Researcher: A phenylalanine sits on a strand of our target, a CS domain-containing protein from Stramenopiles, facing a nanobody binder.

The target is: MVATPRFHVTQDAAWVFVHVHVPFVRVSDMEFYVDNVDFTFFCKPYLLKLHFPHEVVDDELAKAVYDPNKENGTIVVHLPKKEPGQEFPDLDIPTSNGVSE

The starting nanobody is: EVQLVESGGGVVQPGGSLRLSCAASGSTFTILNSAWYRQAPGKQRELVALILSSGFIISADSVKGRFTISRVNAKDTVYLQMNSLRPEDTALYYCYMHVDEDGGEVEYWGQGTLVTVSS

Computed backbone of the complex, before any changes:
């Protein structure tokens, strides 16, 4: 069984920030996957899939910051934009489980 | 069986730096995830930084920008570079590794290395 976590997405000129509310999880069980415009976060029971309008860069520059005290556990994923300065529209209206269709 | 050996703890002044090391040794194993946790007197053990098998890094908000986890796979060693140390960083620091060992996944903890930040 999987659940869609509460989330929202923000950005600046160079970065996309995915804020995920993940109460009561084991941080060591977290998995992240980025492939061009597709982002997947998994940490049982939570699954979040997002499809970005533009590409982000995965691997060595991508990182996350975890705050166990914010809403009983919040993780912020920092994803570098492939093209800095590129605007990612529709980030002000977050979608559950990455399905906005 | 795997053993974790931590080193690098000590006494340092506020604003100073330390580098912790944790080396894994034993029979055949593959390290999946590595982390540093810490426990201050009267507090619960908390995550400091974690590096996943993919290389993805997760850091606690309290140490963001000051501590950097890294690893050298050829040495089965994980490091924690600690900069801009503060008195609230005083704690016993534990190495954690999640490994694949002879067909099973096992979690190992080090004995801890003490970091004291005081003037």
């Amino acid at each position: 069984m999987v659940a869609t976590p509460r989330f929202h997405v923000t950005q600046d000129a160079a970065w996309v920030f995915v804020h995920v509310h993940v109460p009561f999880v084991r941080v060591s069980d977290m998995e992240f996957y980025v492939d061009n415009v597709d982002f997947t976060f998994f940490c049982k029971p939570y699954l979040l899939k997002l499809h970005f309008p533009h590409e982000v860069v995965d691997d060595e520059l991508a990182k996350a910051v975890y705050d166990p005290n914010k809403e009983n556990g919040t993780i912020v994923v920092h994803l570098p934009k492939k093209e800095p300065g590129q605007e990612f529209p529709d980030l002000d209206i977050p979608t559950s489980n990455g399905v906005s269709e | 069986e795997v053993q974790l050996v931590e080193s690098g703890g000590g006494v340092v002044q506020p604003g100073g730096s330390l580098r912790l090391s944790c080396a894994a040794s034993g029979s055949t194993f593959t390290i999946l995830n590595s982390a540093w946790y810490r426990q201050a007197p009267g507090k619960q053990r908390e995550l400091v930084a974690l590096i996943l098998s993919s290389g993805f890094i997760i850091s606690a908000d309290s140490v963001k920008g000051r501590f950097t986890i890294s690893r050298v796979n050829a040495k089965d060693t994980v490091y924690l570079q600690m900069n801009s140390l503060r008195p609230e960083d005083t704690a016993l620091y534990y190495c954690y590794m999640h490994v694949d060992e002879d067909g099973g996944e096992v979690e190992y903890w080090g004995q801890g290395t003490l970091v004291t930040v005081s003037s």

How do they meet?

Modeller: All structures and binding outcomes here are computed predictions, not measurements. Numbering runs sequentially along each chain, without an antibody scheme. That phenylalanine, target F32, forms a hydrophobic patch with V27, M30, A64 and I75. The binder's CDR2 covers it and pairs backbones with target A64 and Y66, while CDR3 reaches target R26.

Researcher: Does H98K, in the binder's CDR3, reduce affinity?

Modeller: No, it raises predicted affinity. Histidine has no steady partner, whereas lysine forms a salt bridge with target D29, which probably explains the gain. This becomes the running best.

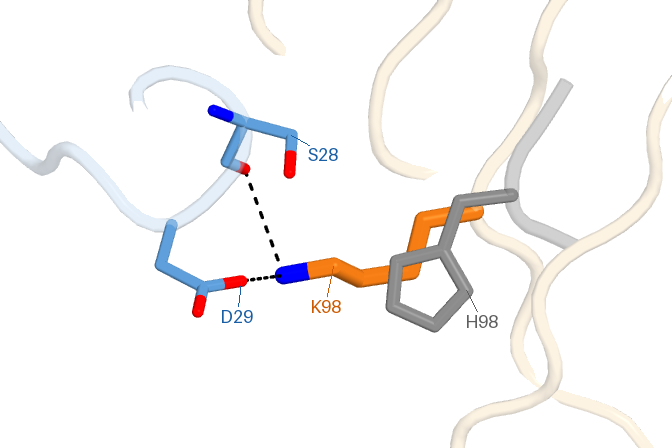
H98K near target S28 and D29, with the old side chain gray, the new one orange and target residues blue. Dashes in these pictures mark polar contacts in a single prediction; only those that persist from model to model count as bonds in the text.

Researcher: Suppose someone swaps in S59R, in CDR2. Is that an upgrade?

Modeller: No, a large predicted downgrade. Either residue makes backbone hydrogen bonds with target A64 and Y66, but neighbouring binder I58 loses contact with A64. The long arginine may disturb local packing.

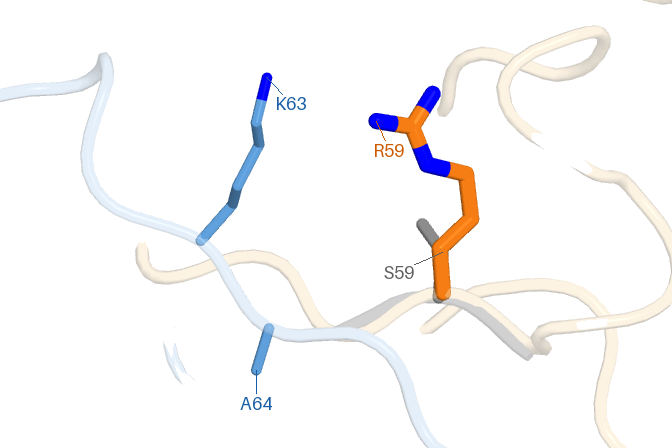
S59R beside target K63 and A64.

Researcher: Is binding better after S59R+K98R, or not?

Modeller: It's predicted to be worse. Binder I58 again loses target A64. R98 keeps the bridge to target D29 and bonds to the S28 backbone, though near positively charged R26. The drop is smaller than with S59R alone, so R98 may partly compensate.

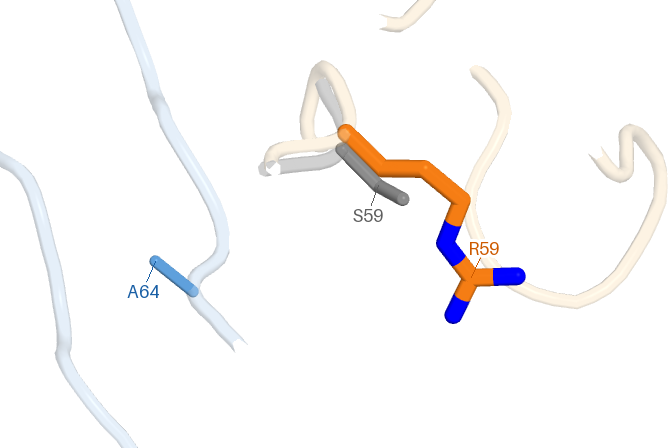
S59R beside target A64.

Researcher: Does F56I+K98L reduce affinity?

Modeller: Yes, sharply, in the prediction. In CDR2, F56 lies against target F32, A62, K63 and A64, while the smaller isoleucine reaches only F32. Leucine cannot bridge to target D29, and binder L52 and I58 lose contacts too. Either change could be responsible.

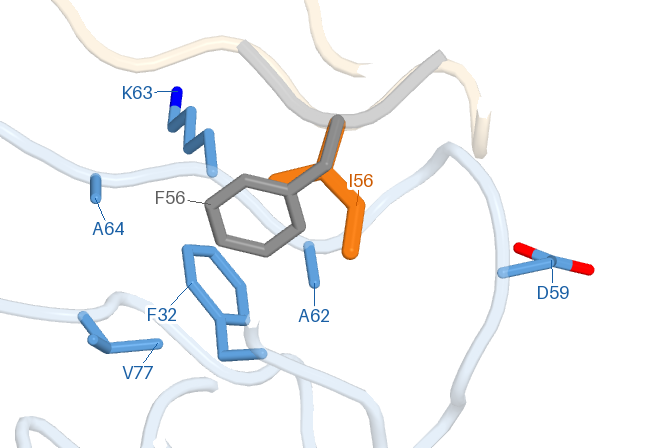
F56I among target F32, A62, K63, A64 and V77.

Researcher: Would L52T+S59R be an upgrade?

Modeller: No, a steep computed downgrade. CDR2's L52 rests on target F32, whereas the shorter, more polar threonine only grazes M30 and F32. R59 sits near like-charged target K63, and binder I58 and D61 lose their packing against target A64 and D67, respectively.

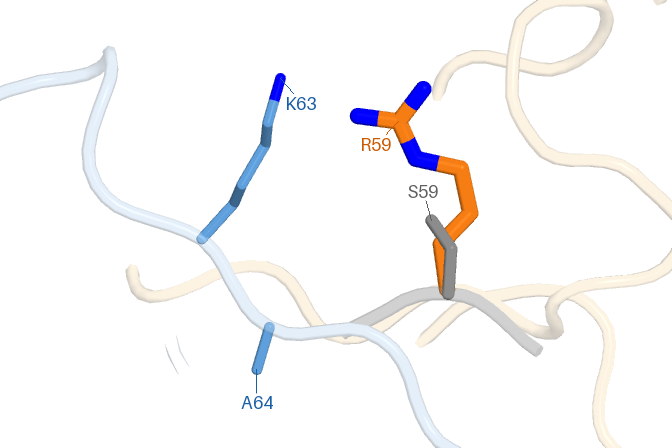
S59R near target K63 and A64.

Researcher: Is binding better after I58F+E107Q?

Modeller: No, it's modelled as far worse. I58 nestles into the hydrophobic patch, and CDR3's E107 pairs with target R26. Phenylalanine may crowd the patch and glutamine removes a charge, but the variant has no reliable placement to confirm either explanation.

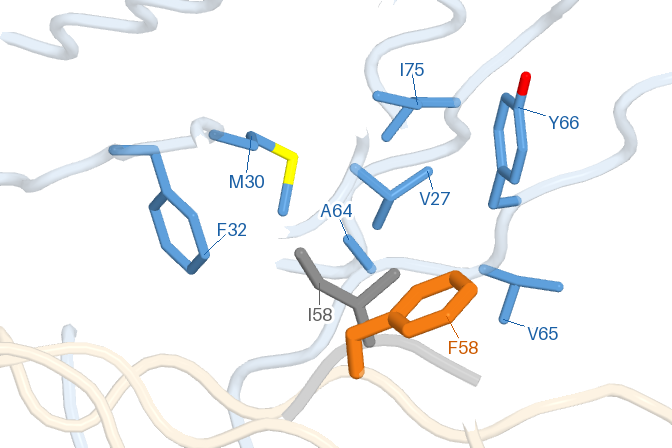
I58F among target V27, M30, F32, A64 and I75.

Researcher: Does S59G+E107P weaken binding?

Modeller: Yes, predicted affinity falls greatly. Glycine keeps the backbone pairing, but proline loses the bridge to target R26, and binder I58 slips off target V27 and I75. Glycine's flexibility and the missing charge could both contribute.

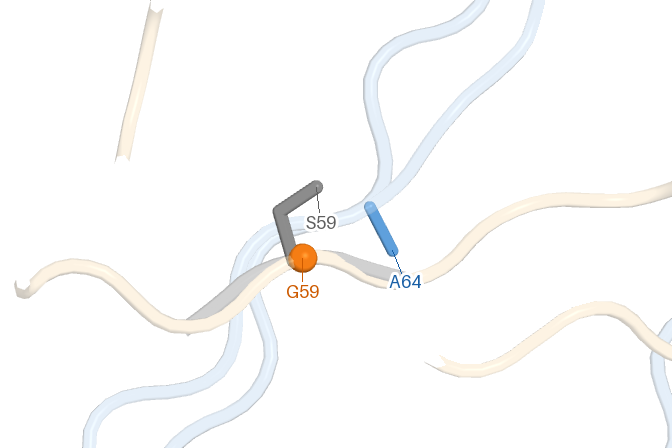
S59G beside target A64.

Researcher: Suppose L50I+S59T goes into CDR2. An upgrade?

Modeller: Yes, a predicted upgrade, and both changes join H98K in the running best. I50 keeps leucine's contact with target S28 but gives up V27, T59 retains the backbone pairing, and binder I58 loses target M30. These contacts don't explain the gain, though both new residues are beta-branched and may stabilize their strands.

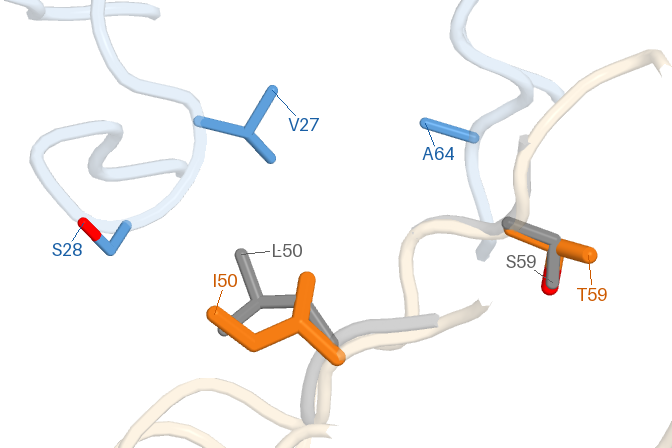
L50I+S59T with target V27, S28 and A64.

Researcher: Is binding better after T59W, or not?

Modeller: It's computed to be worse. The backbone bonds to target A64 and Y66 persist, so the contacts offer no explanation. Tryptophan's bulk may suit this strand less well than threonine.

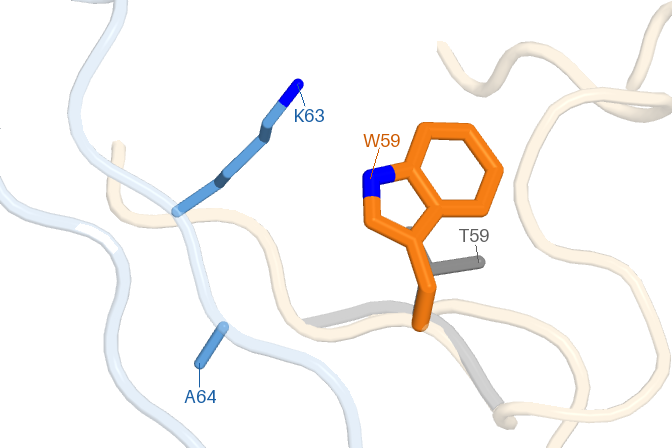
T59W beside target K63 and A64.

Researcher: Does S54Y, in CDR2, reduce affinity?

Modeller: No, it leaves predicted affinity about as is. Serine has no lasting contact, while tyrosine leans on target F32 and hydrogen-bonds to its backbone. Extra contacts need not bring a gain, and the running best keeps serine.

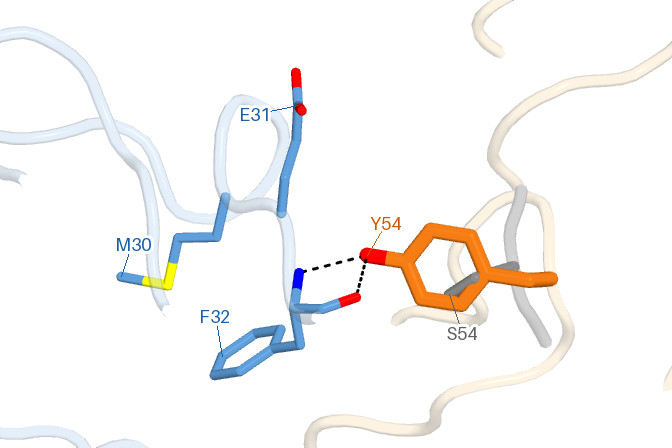
S54Y near target M30, E31 and F32.

Researcher: Would S54D+T59S be an upgrade?

Modeller: No, a major predicted downgrade. It adds charge at a position with no steady contact and removes threonine's methyl from the paired strand. No dependable bound arrangement emerges, so the cause is unclear.

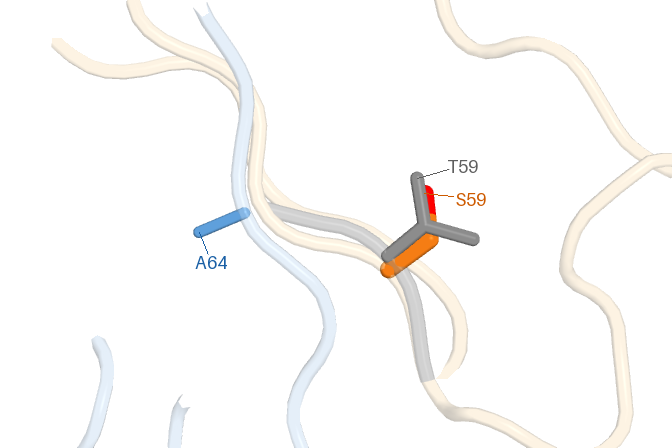
T59S beside target A64, with the variant laid onto the earlier design's pose.

Researcher: Is binding better with T59D+E107V?

Modeller: No, it's expected to be worse. Binder D59 preserves the backbone pairing, but valine cannot bridge to target R26, and binder K98 loses its bond to the backbone of target S28. Those polar losses plausibly contribute.

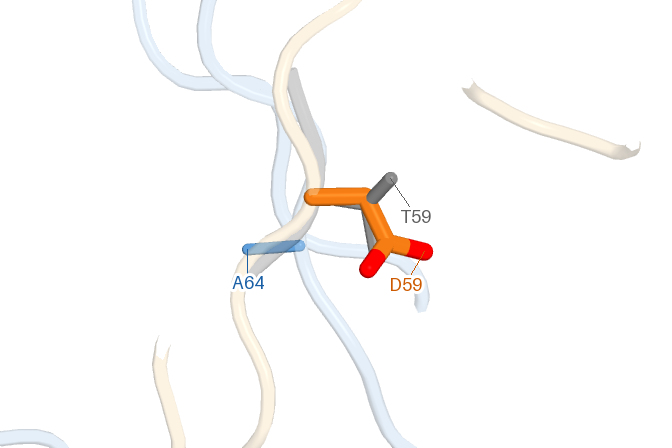
T59D beside target A64.

Researcher: Does F56V+I58Y reduce affinity?

Modeller: Yes, predicted affinity drops heavily. Both original residues touch target F32 and A64. Valine may leave a gap while tyrosine overfills the patch, but the variant's placement is too uncertain to tell.

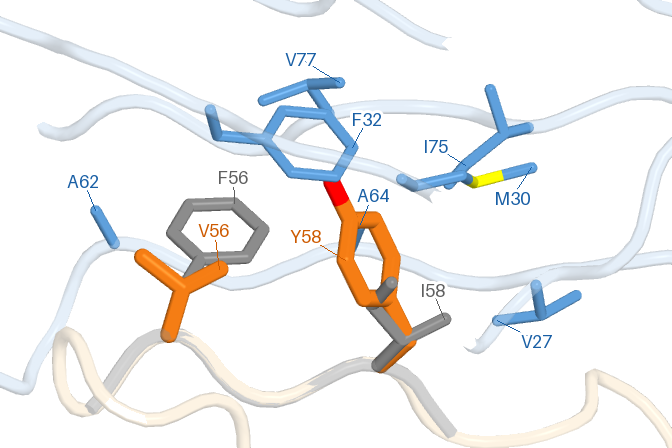
F56V+I58Y laid onto the earlier design's pose, near target V27, F32, A62, A64 and I75.

Researcher: Suppose someone swaps in T59S+E107D. Is that an upgrade?

Modeller: No, a modelled downgrade. Serine keeps the backbone bonds, but aspartate loses the bridge to target R26 despite carrying glutamate's charge. Reach seems to matter, though T59S may share the blame.

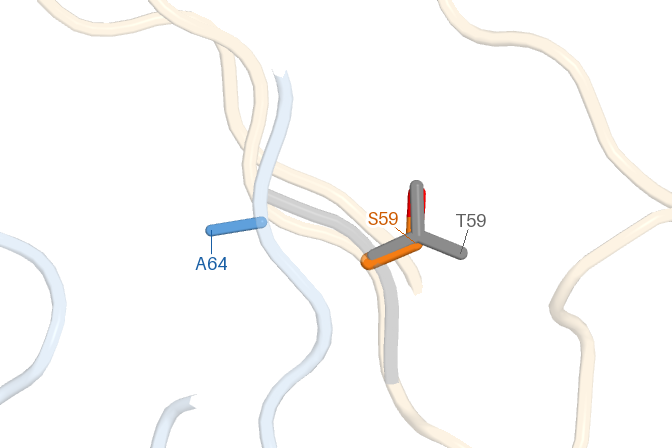
T59S beside target A64.

Researcher: Is binding better after L52M+I58V, or not?

Modeller: Better, yes, as predicted, and both enter the running best. Methionine keeps leucine's contact with target F32 and adds M30, while the smaller valine still meets target V27, F32, A64 and I75. The pair may fit the patch more comfortably, though neither change is tested alone.

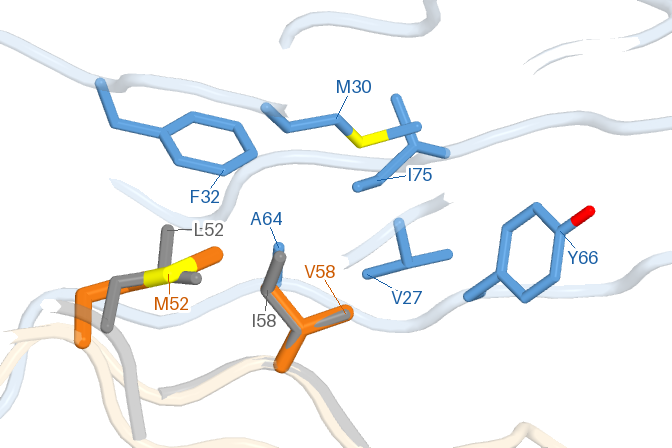
L52M+I58V among target V27, M30, F32, A64 and I75.

Researcher: Does the reversion I50L reduce affinity?

Modeller: Yes, it lowers predicted affinity. Leucine touches target V27 as well as S28, but binder V58 loses V27, and binder K98 loses its bond to the S28 backbone. Isoleucine apparently leaves the other residues better placed.

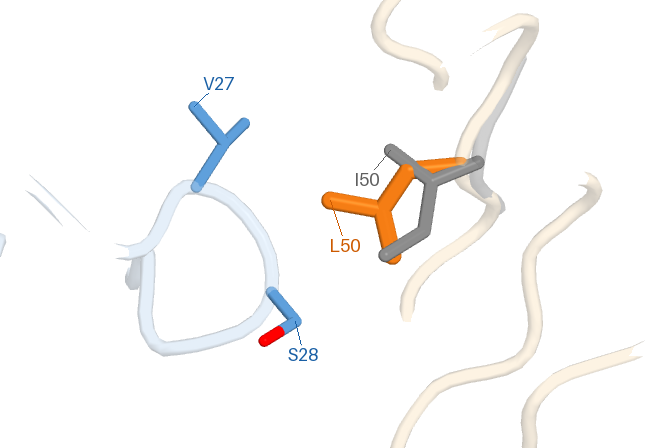
I50L beside target V27 and S28.

Researcher: Would I50L+G104D be an upgrade?

Modeller: No, a large computed downgrade. The contact losses of I50L recur, and CDR3 position 104 has no steady target partner before or after. The contacts don't explain the extra drop, though the loop may need glycine's flexibility.

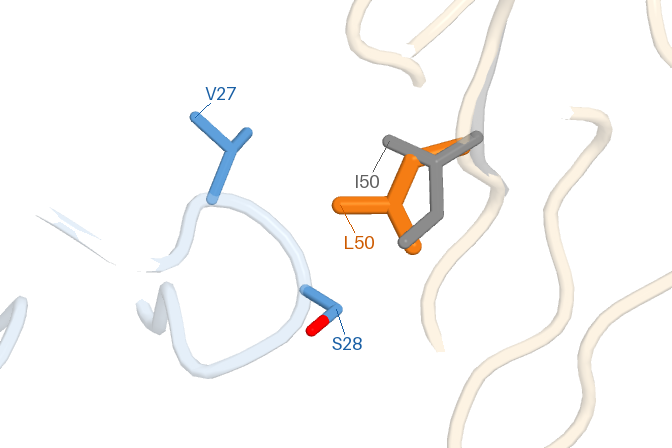
I50L near target V27 and S28.

Researcher: Is binding better after I50L+D102G?

Modeller: No, it's predicted to be much worse. The same I50L losses appear, and neither aspartate nor glycine at 102 steadily engages the target. The added cost may come indirectly, through CDR3's shape.

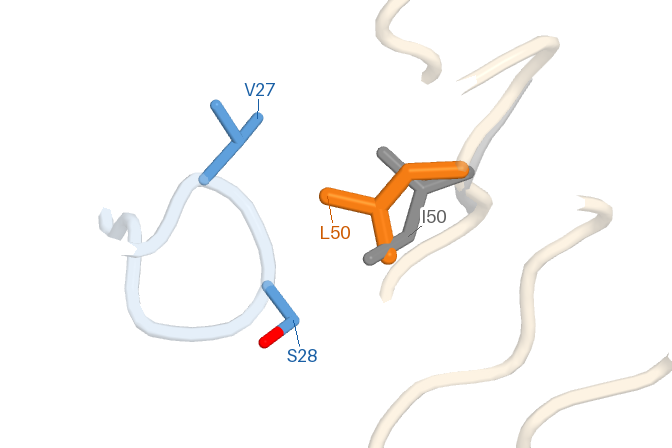
I50L with target V27 and S28.

Researcher: Does V58R reduce affinity?

Modeller: Yes, modelled affinity falls steeply. Valine sits among target V27, F32, A64 and I75, whereas the arginine variant cannot be placed with confidence. A long, charged side chain probably has no room in that greasy patch.

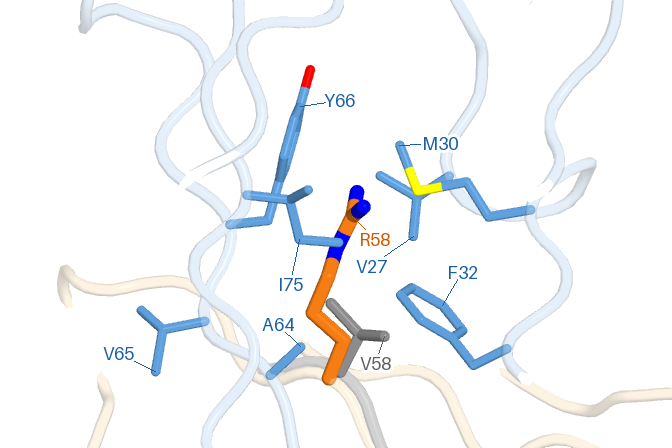
V58R laid onto the earlier design's pose, among target V27, F32, A64 and I75.

Researcher: Which design is best overall?

Modeller: The one carrying L50I+L52M+I58V+S59T+H98K. It is predicted to bind far better than the start, with a confidently modelled interface.

Its sequence is: EVQLVESGGGVVQPGGSLRLSCAASGSTFTILNSAWYRQAPGKQRELVAIIMSSGFIVTADSVKGRFTISRVNAKDTVYLQMNSLRPEDTALYYCYMKVDEDGGEVEYWGQGTLVTVSS

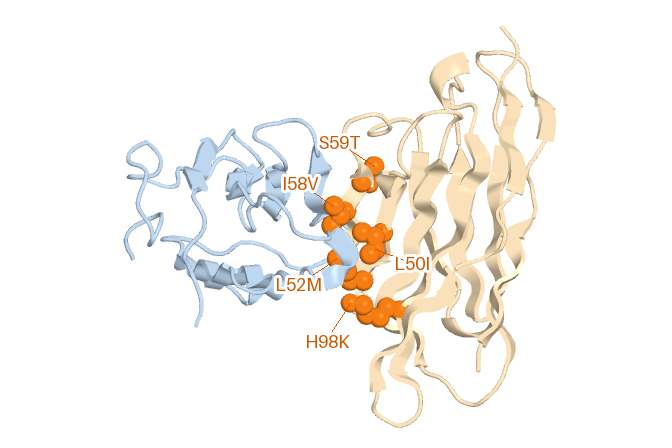
The whole final complex, with the target pale blue, the binder pale orange and side chains that differ from the start as orange spheres.

Researcher: What does this target want from a binder?

Modeller: The predictions favor closely fitted hydrophobic side chains around target F32: flexible methionine at binder position 52, aromatic phenylalanine at 56 and compact valine at 58, with isoleucine at 50 against target S28. Binder I57, T59 and D61 pair backbones with the target's A64 to Y66 strand, where threonine appears to suit 59. In CDR3, they favor a positive residue at 98 for target D29 and glutamate's reach at 107 for target R26.

They argue against arginine at binder 58 or 59, tryptophan at 59 and leucine at 50. On the less direct evidence of paired changes, they also discourage aromatics at 58, smaller residues at 56, giving up either salt bridge, and altering binder D102 or G104.